Student: Which surface of the target does this binder cover?

Tutor: The target is a bacterial protein containing a putative restriction endonuclease domain. The 67-residue minibinder lies across its N-terminal loop, a nearby stretch of strands, and a helical patch rich in charged side chains. Every structure and every verdict on binding here is computed, not measured.

Student: Here is the target sequence: MTQALTKLITFDEFIEWYPEDSEVRYELHDGVIVEIPKPRGKHSKVAGFGIKHLNIAIATLNKEDIWFIPRESIVKTSEGKSGYEPDIIVLDETSLVNETRWESQSIIETATSVKLIVEVVSTNWRDDYSKKSADYEEMGIEEYWIIDHEGLGGKRFIGDPKQPTISVYQLIDGEYQITQFRDDDRIISPTFPTFNLTAKQIFNAHLDS

And here is the starting binder, our first parent sequence: MRSYEQLEFFYQFRDYFRRNFGYGPYSNWAIYEVFQQFFNERFGPRDFDEFFDDDDDLDLLFAIVRQ

A model of the two together, with the target as the first chain:
Amino acid sequence: MTQALTKLITFDEFIEWYPEDSEVRYELHDGVIVEIPKPRGKHSKVAGFGIKHLNIAIATLNKEDIWFIPRESIVKTSEGKSGYEPDIIVLDETSLVNETRWESQSIIETATSVKLIVEVVSTNWRDDYSKKSADYEEMGIEEYWIIDHEGLGGKRFIGDPKQPTISVYQLIDGEYQITQFRDDDRIISPTFPTFNLTAKQIFNAHLDS
Amino acid sequence: MRSYEQLEFFYQFRDYFRRNFGYGPYSNWAIYEVFQQFFNERFGPRDFDEFFDDDDDLDLLFAIVRQ
């Protein structure tokens, strides 16, 4: 990081700092600006495959006119200490009227706008399993996925021995309940019952292209 | 990384952190993010998660920074 890490900054200071035409993506983590490394091809293919099949699931639900996956977004946490750019986010167009900074800055501040957040694990797995999961839970995000196609997560999260794992977090009574899928397990999504893939199909997306 | 080399590195980081961020109350996550950046600048191609897969190592880091 070459930016001034001299003090924790607010979300609004982060947004003001963020270069308008930046080729580098950033997040804010408890007041610390974090540079997001460019995805490797494997990560990109897994994310792209997820986007494709989520769009198919949306269309099969007849929601294609009101649910969509934007190219980019910034999610402001409920405390305003953090701002995340998820790999995939599914938004409800009808709720965006309540997002005062969506049109100008692609900022999402309200859980009701969000149908799903998906993170594809790269380095920094603690961000996905610990920090972001807690923040999304606090915001009230109804469903959150971690696609750990290389089995990088800590043993306490994905087991021992480690293996590729997809974790689906469902918000129930204010707390995330976690279901995990591996190998030929079919992904079960409460929000997307029409989502029609096994974990292995997602993990192998980079091999099929 | 050996235990004594790790400890020495944590004290180097504490000095760096104090110079650049002071002694204000910081969350463990803020400390963790700055530490990860500090580590990656100095060890180059090595994977942070490979070196610090044990949470006990990070708990020691947080204790040292808060001294």
């Amino acid at each position: 990081m070459t930016q001034a890490l001299t003090k924790l900054i607010t979300f609004d200071e982060f947004i003001e700092w963020y270069p308008e035409d930046s080729e580098v993506r950033y997040e804010l983590h408890d007041g610390v600006i974090v540079e997001i490394p460019k995805p490797r091809g494997k990560h990109s293919k897994v994310a792209g495959f997820g986007i494709k099949h989520l769009n198919i699931a949306i269309a099969t639900l007849n929601k294609e006119d009101i649910w969509f996956i934007p190219r980019e977004s910034i999610v402001k946490t409920s405390e305003g200490k953090s701002g995340y750019e998820p790999d995939i986010i599914v938004l409800d167009e009808t709720s965006l009227v309540n997002e005062t900074r969506w049109e100008s800055q692609s900022i999402i501040e309200t859980a009701t706008s969000v149908k799903l957040i998906v993170e594809v694990v790269s380095t920094n797995w603690r961000d996905d399993y610990s920090k972001k999961s807690a923040d999304y839970e606090e915001m009230g995000i109804e469903e959150y996925w971690i696609i750990d196609h290389e089995g990088l997560g800590g043993k306490r999260f994905i087991g021992d021995p480690k293996q590729p794992t997809i974790s689906v977090y469902q918000l129930i009574d204010g707390e995330y309940q976690i279901t995990q899928f591996r190998d030929d397990d079919r992904i079960i999504s409460p929000t997307f019952p029409t989502f029609n893939l096994t974990a292995k199909q997602i993990f192998n997306a980079h091999l099929d292209s | 990384m050996r235990s004594y080399e790790q400890l020495e590195f944590f004290y180097q980081f504490r000095d760096y952190f104090r110079r650049n961020f002071g002694y204000g109350p910081y969350s463990n996550w803020a400390i963790y993010e700055v530490f990860q950046q500090f580590f990656n600048e100095r060890f180059g191609p090595r994977d942070f998660d490979e070196f610090f897969d044990d949470d006990d190592d990070l708990d020691l880091l947080f204790a040292i920074v808060r001294q």

Does histidine in place of Phe21, together with valine in place of Gln37, leave binding intact?

Tutor: No, it impairs predicted binding. Phe21, in the binder's first helix, rests against the target's Leu5, Thr6 and Lys7, whereas histidine only grazes the last two. Gln37, in the second helix, hydrogen-bonds to the backbone of the target's Ile33, which a valine side chain cannot do. The binder also shifts, and either swap could be responsible.

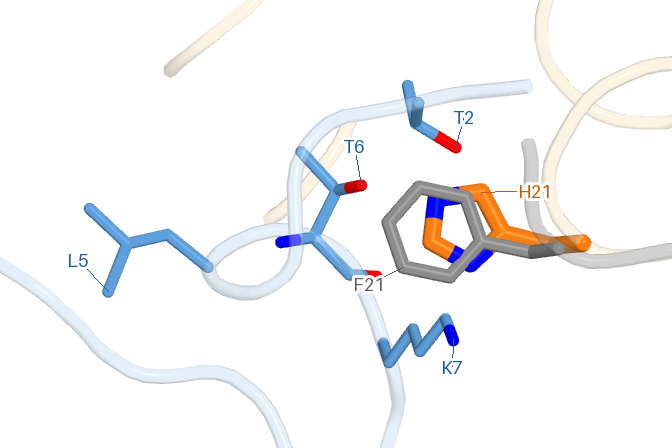
Histidine in place of Phe21, with the old side chain gray, the new one orange, and the target's Thr2, Leu5, Thr6 and Lys7 blue. Here and below, any dashes link polar atoms that lie close in one sampled model; the text counts only contacts that most of the models share.

Student: Could alanine in place of Tyr32 cost the binder some of its grip?

Tutor: Yes, the modelled grip loosens. Tyr32, in the second helix, lies against the target's Arg126. An aromatic ring offers arginine a broad face that alanine lacks, which probably explains the loss, though this design cannot be placed reliably on the target.

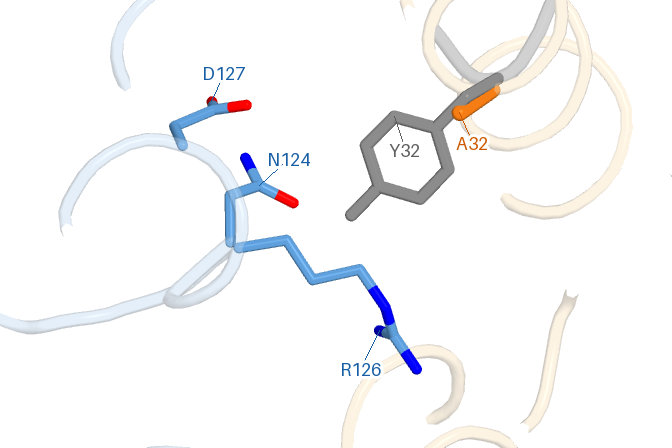
Alanine in place of Tyr32, with the target's Asn124, Arg126 and Asp127.

Student: Would a design with asparagine in place of Phe21 be a stronger or a weaker candidate?

Tutor: Weaker, the prediction suggests. The ring that meets the target's Leu5, Thr6 and Lys7 is gone, and no clear binding arrangement emerges. Both asparagine and histidine are smaller and more polar than phenylalanine, so this loop seems to prefer a large nonpolar partner.

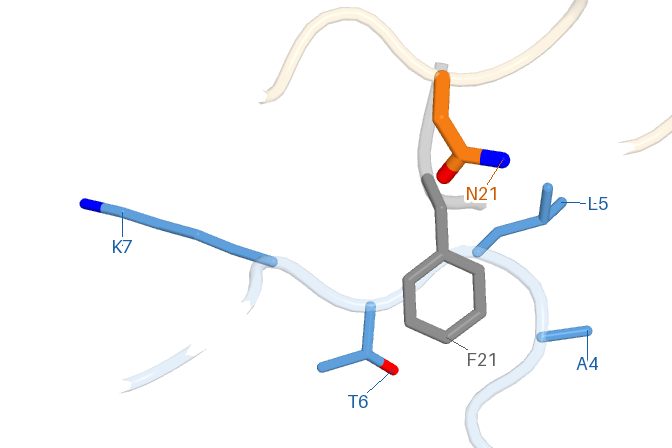
Asparagine in place of Phe21, with the target's Ala4, Leu5, Thr6 and Lys7.

Student: Would serine in place of Asn20, plus glutamine in place of Asp54, help or hurt?

Tutor: Hurt, and badly, in the prediction. Asn20 in the first helix only brushes the target's N-terminal loop, and Asp54, in a binder loop, hardly reaches the target's Arg126. The new design's position is uncertain, and such light contacts do not explain so large a loss.

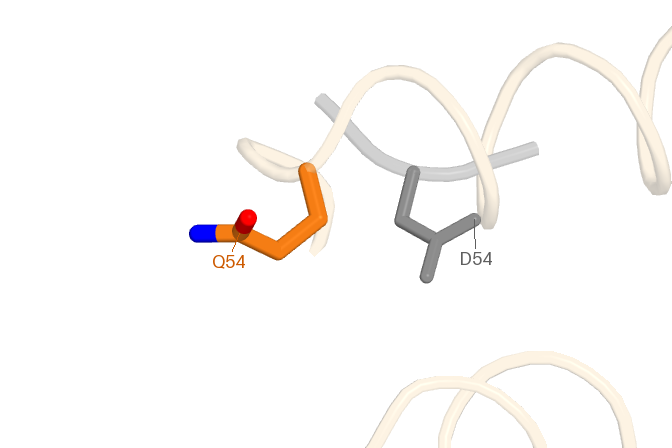
Glutamine in place of Asp54, with no target residue near enough to be drawn.

Student: True or false: arginine in place of Tyr26, with tryptophan in place of Asp55, would boost affinity.

Tutor: False; expected affinity goes down. The binder's loop residue Tyr26 leans on the target's Leu8, while Asp55, in the fourth helix, forms salt bridges with the target's Arg126 and Arg156. No dependable pose remains. Either putting a charge beside leucine or depriving the arginines of their acidic partner could be the cause.

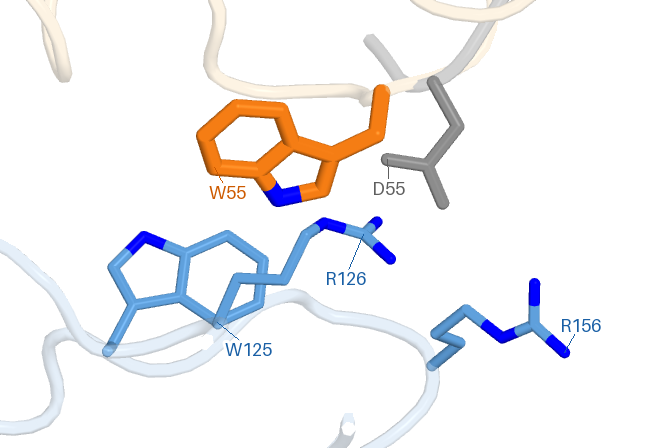
Tryptophan in place of Asp55, with the target's Trp125, Arg126 and Arg156.

Student: Is binding preserved, improved or reduced with methionine in place of Asn20?

Tutor: Reduced, as computed. Asn20 only skims the target's Leu5, Thr6 and Lys7, and the methionine design has no settled placement, so the contacts offer little explanation. Still, both designs that replace this asparagine fare worse.

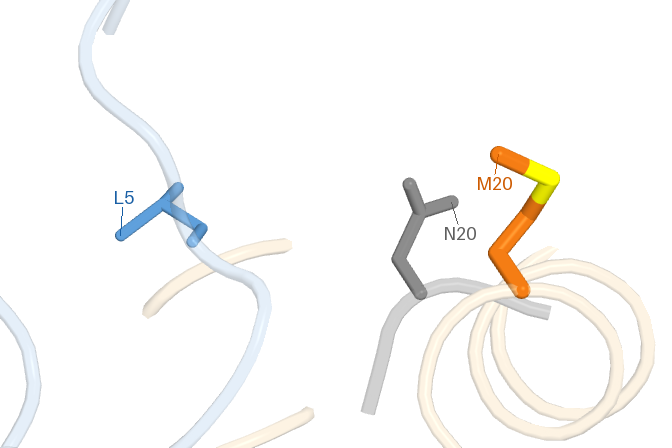
Methionine in place of Asn20, overlaid on the parent's pose, with the target's Leu5.

Student: Does asparagine in place of Glu33, along with glutamate in place of Leu58, leave binding intact?

Tutor: No, it severely impairs predicted binding. Glu33, in the second helix, hydrogen-bonds to the target's His29 and touches its Val32 and Val34, although it also sits near the target's like-charged Asp127. Leu58, in the fourth helix, lies along the target's Arg126. Both swaps may sacrifice packing, but their effects cannot be separated, and the resulting pose is unclear.

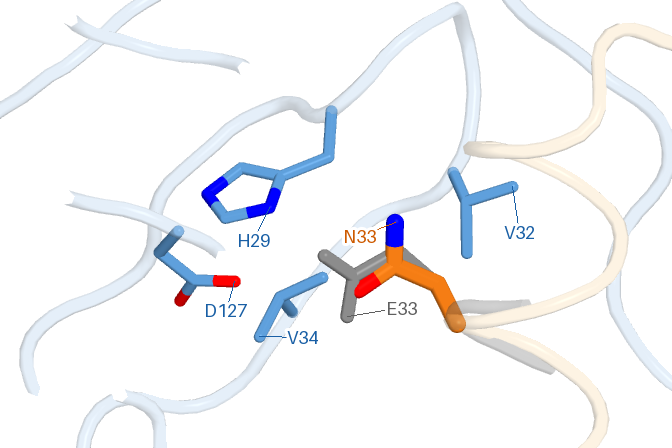
Asparagine in place of Glu33, with the target's His29, Val32, Val34 and Asp127.

Student: Could arginine in place of Ala30 cost the binder some grip?

Tutor: Yes, the modelled grip loosens sharply. Ala30, in the second helix, lightly touches the target's Leu8, Asp30 and Val32. With arginine there is no convincing fit, perhaps because a long, charged side chain has too little room. A light contact need not mean spare space.

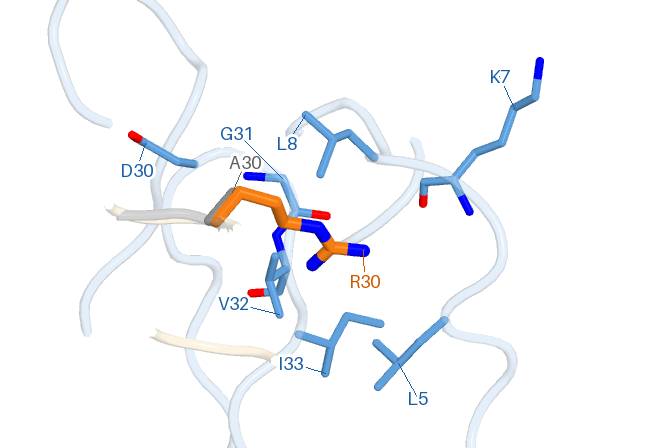
Arginine in place of Ala30, overlaid on the parent's pose, with target residues including Leu8, Asp30 and Val32.

Student: Would isoleucine in place of Asp49, with histidine in place of Phe52, make a stronger or a weaker candidate?

Tutor: Much weaker, by the prediction. Both sit in the third helix, where Asp49 forms a salt bridge with the target's Arg126 and Phe52 just reaches the same residue. Losing the charge pair is a plausible cause, but the swaps come together and leave no trustworthy pose.

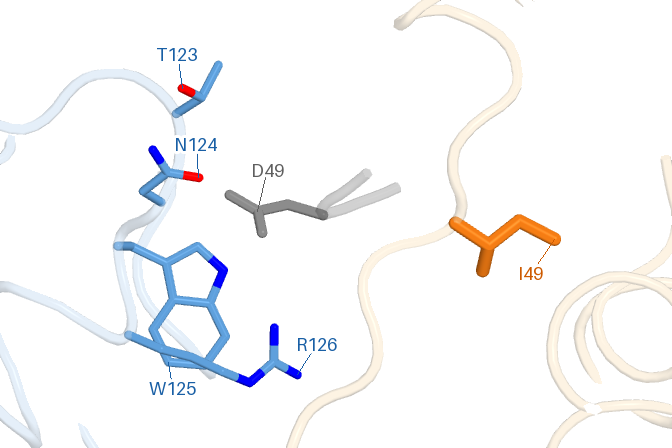
Isoleucine in place of Asp49, overlaid on the parent's pose, with the target's Thr123, Asn124, Trp125 and Arg126.

Student: Would tryptophan in place of Gln37, plus threonine in place of Leu58, help or hurt?

Tutor: They are predicted to hurt. A bulky ring replaces the amide that bonds to the backbone of the target's Ile33, and a short polar side chain replaces the leucine against its Arg126. The new contacts are uncertain. Both designs lacking Gln37 do worse, though neither changes it alone.

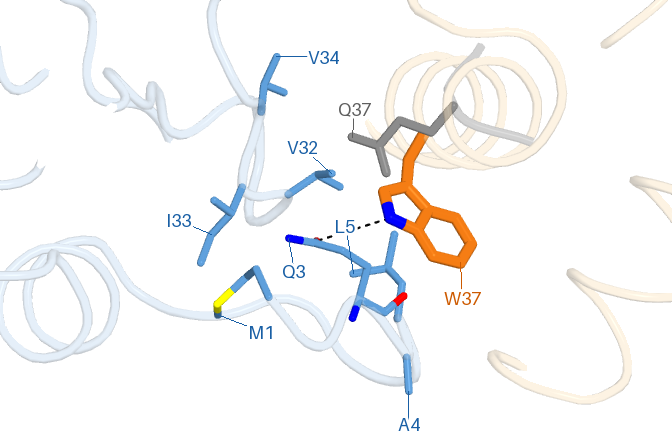
Tryptophan in place of Gln37, with target residues including Leu5, Val32, Ile33 and Val34.

Student: True or false: tyrosine in place of Ser27, with methionine in place of Glu41, would boost affinity.

Tutor: False; expected affinity falls steeply. Ser27, in a binder loop, hydrogen-bonds to the target's Asp30, while Glu41 in the second helix has no consistent partner on the target. That makes the bulky tyrosine the likelier culprit, although the design has no reliable placement to confirm it.

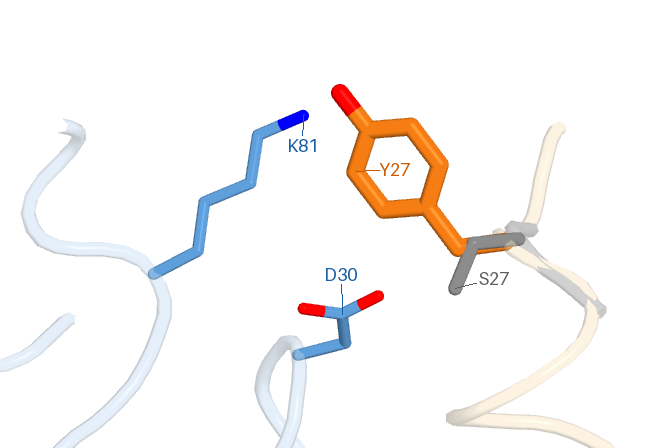
Tyrosine in place of Ser27, overlaid on the parent's pose, with the target's Asp30 and Lys81.

Student: Is binding preserved, improved or reduced with aspartate in place of Leu58?

Tutor: Predicted binding is reduced. Leucine's packing against the target's Arg126 gives way to a salt bridge with its Arg156. The binder's Phe52 and Asp54 also gain contacts with that Arg126, and its Asp55 bonds to the backbone of Arg156. These gains do not explain the decline; possibly another acid in an already acidic stretch carries a cost. The starting binder remains the parent sequence.

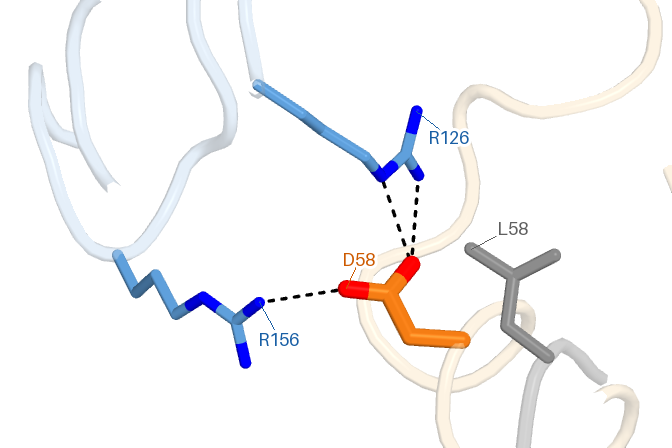
Aspartate in place of Leu58, with the target's Arg126 and Arg156.

Student: Does arginine in place of Gln36, together with valine in place of Leu58, leave binding intact?

Tutor: Yes, and it improves predicted binding, so this design becomes the parent sequence. In the second helix, Gln36 hydrogen-bonds to the target's Asn124, whereas arginine lies against it. Valine keeps only a glancing contact with the target's Arg126, and the binder's Trp29 gains contact with the target's Asp30. A positive charge near the target's Asp127 may help, but neither swap can take the credit alone.

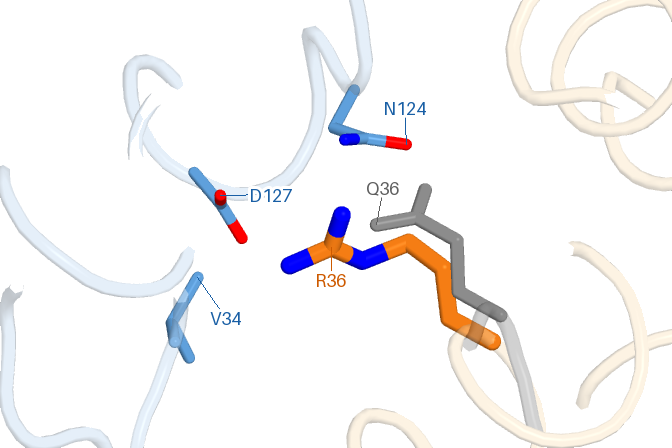
Arginine in place of Gln36, with the target's Val34, Asn124 and Asp127.

Student: Could aspartate in place of Trp29 cost this new parent some grip?

Tutor: Yes, the modelled grip loosens greatly. Trp29, in the second helix, spans the target's Asp30, Arg126, Ser130 and Lys131, linking two parts of the site. Aspartate is probably far too small to do that, and may be repelled by the target's Asp30. The design finds no well-defined position.

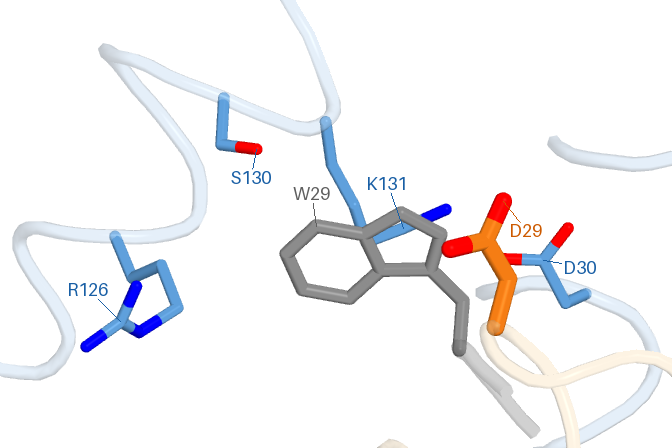
Aspartate in place of Trp29, with the target's Asp30, Arg126, Ser130 and Lys131.

Student: Would lysine in place of Arg36 make a stronger or a weaker candidate?

Tutor: Neither; it is predicted to be about equivalent. Lysine keeps the contact with the target's Asn124 and adds a salt bridge to its Asp127. Either long, positive side chain seems to suit the spot, and the parent sequence keeps arginine.

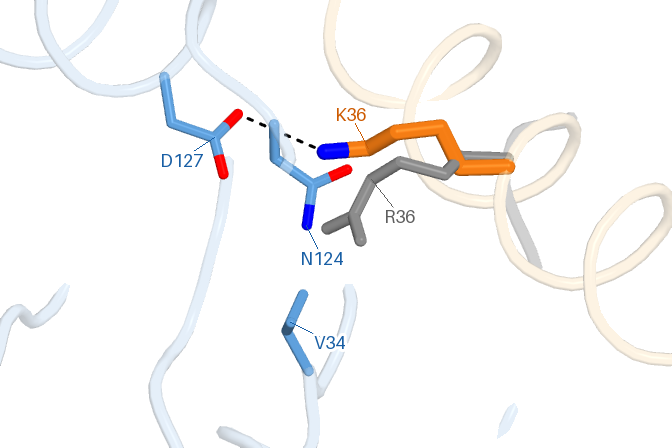
Lysine in place of Arg36, with the target's Val34, Asn124 and Asp127.

Student: Would isoleucine in place of Glu33 help or hurt?

Tutor: Help, and greatly, in the prediction. In the parent, Glu33 holds a negative charge against the target's Val32 and Val34, close to its Asp127. Isoleucine fits against both valines and the target's His29, probably gaining from a nonpolar match and the end of that repulsion. The earlier asparagine also removes the charge, but it is polar and comes with a second swap.

Meanwhile the binder's Trp29 trades its contact with the target's Ser130 for contacts with His29 and Asp127, including a hydrogen bond to the histidine. The binder's Arg46 also no longer sits near the target's like-charged Arg40. This design becomes the parent sequence.

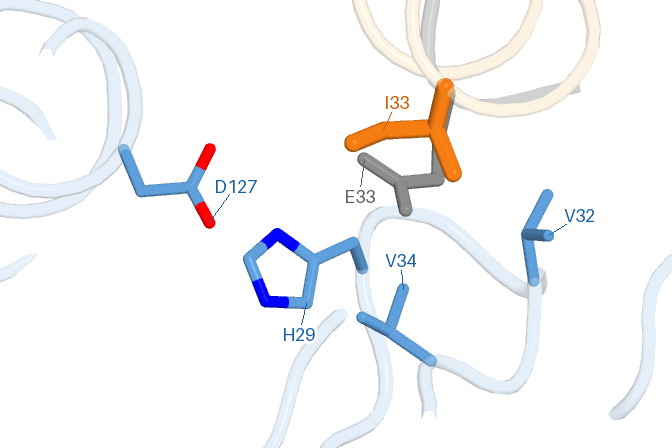
Isoleucine in place of Glu33, with the target's His29, Val32, Val34 and Asp127.

Student: True or false: tryptophan in place of Phe21, with leucine in place of Phe43, would boost affinity.

Tutor: False; expected affinity stays about level. Phe21 rests on the target's Leu5 and Thr6, while tryptophan covers its Thr6, Leu8 and Val32, apparently a fair exchange. Position 43, in the second helix, has no lasting target contact either way. The binder's Asn20 gains a backbone hydrogen bond with the target's Thr6, and its Asp49 meets the target's Thr123, without a clear net benefit. Neither swap is kept.

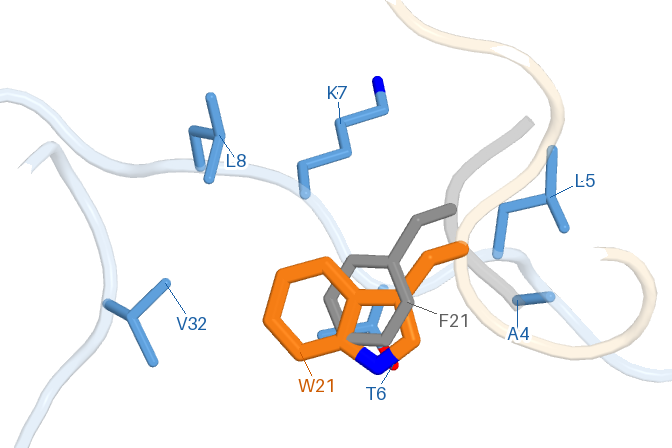
Tryptophan in place of Phe21, with target residues including Leu5, Thr6, Leu8 and Val32.

Student: Which design is best overall?

Tutor: The one with isoleucine in place of Glu33, arginine in place of Gln36 and valine in place of Leu58: MRSYEQLEFFYQFRDYFRRNFGYGPYSNWAIYIVFRQFFNERFGPRDFDEFFDDDDDVDLLFAIVRQ

It is predicted to bind far better than the start, and its interface is modelled with confidence. Here the binder's Arg36 both hydrogen-bonds to the target's Asn124 and pairs with its Asp127.

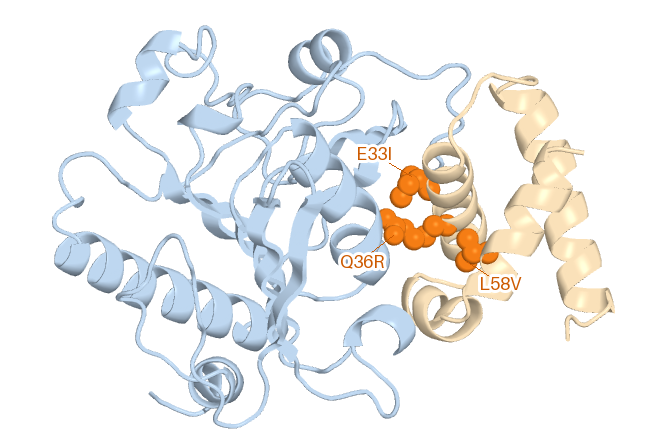
The whole final complex, with the target pale blue, the binder pale orange, and side chains that differ from the start as orange spheres.

Student: So what does this target want from a binder?

Tutor: The predictions favor a nonpolar center on the binder's second helix. Its Ile33 and Val34 cover the target's strand surface, its Trp29 reaches across to the helical patch, and its Tyr32 supports the target's Arg126. Position 36 suits arginine or lysine. Against the target's N-terminal loop, the favored designs have a large aromatic at position 21 and keep Tyr26.

They also keep polar partners around that center. The binder's Ser27 bonds to the target's Asp30, and its Gln37 to the strand backbone. The binder's Asp49, Phe52 and Asp53 engage the target from Asn124 to Arg126, with salt bridges from Asp53 to the target's Lys162 and from Asp55 to its Arg126 and Arg156. Support for these comes from contacts and paired swaps, so it is less direct.

The predictions argue against an acid at binder position 29, 33 or 58, a small side chain at 21 or 32, a bulky charged one at 30, and replacing Asn20. Above all, they favor a nonpolar side chain where binder position 33 meets the target's valines.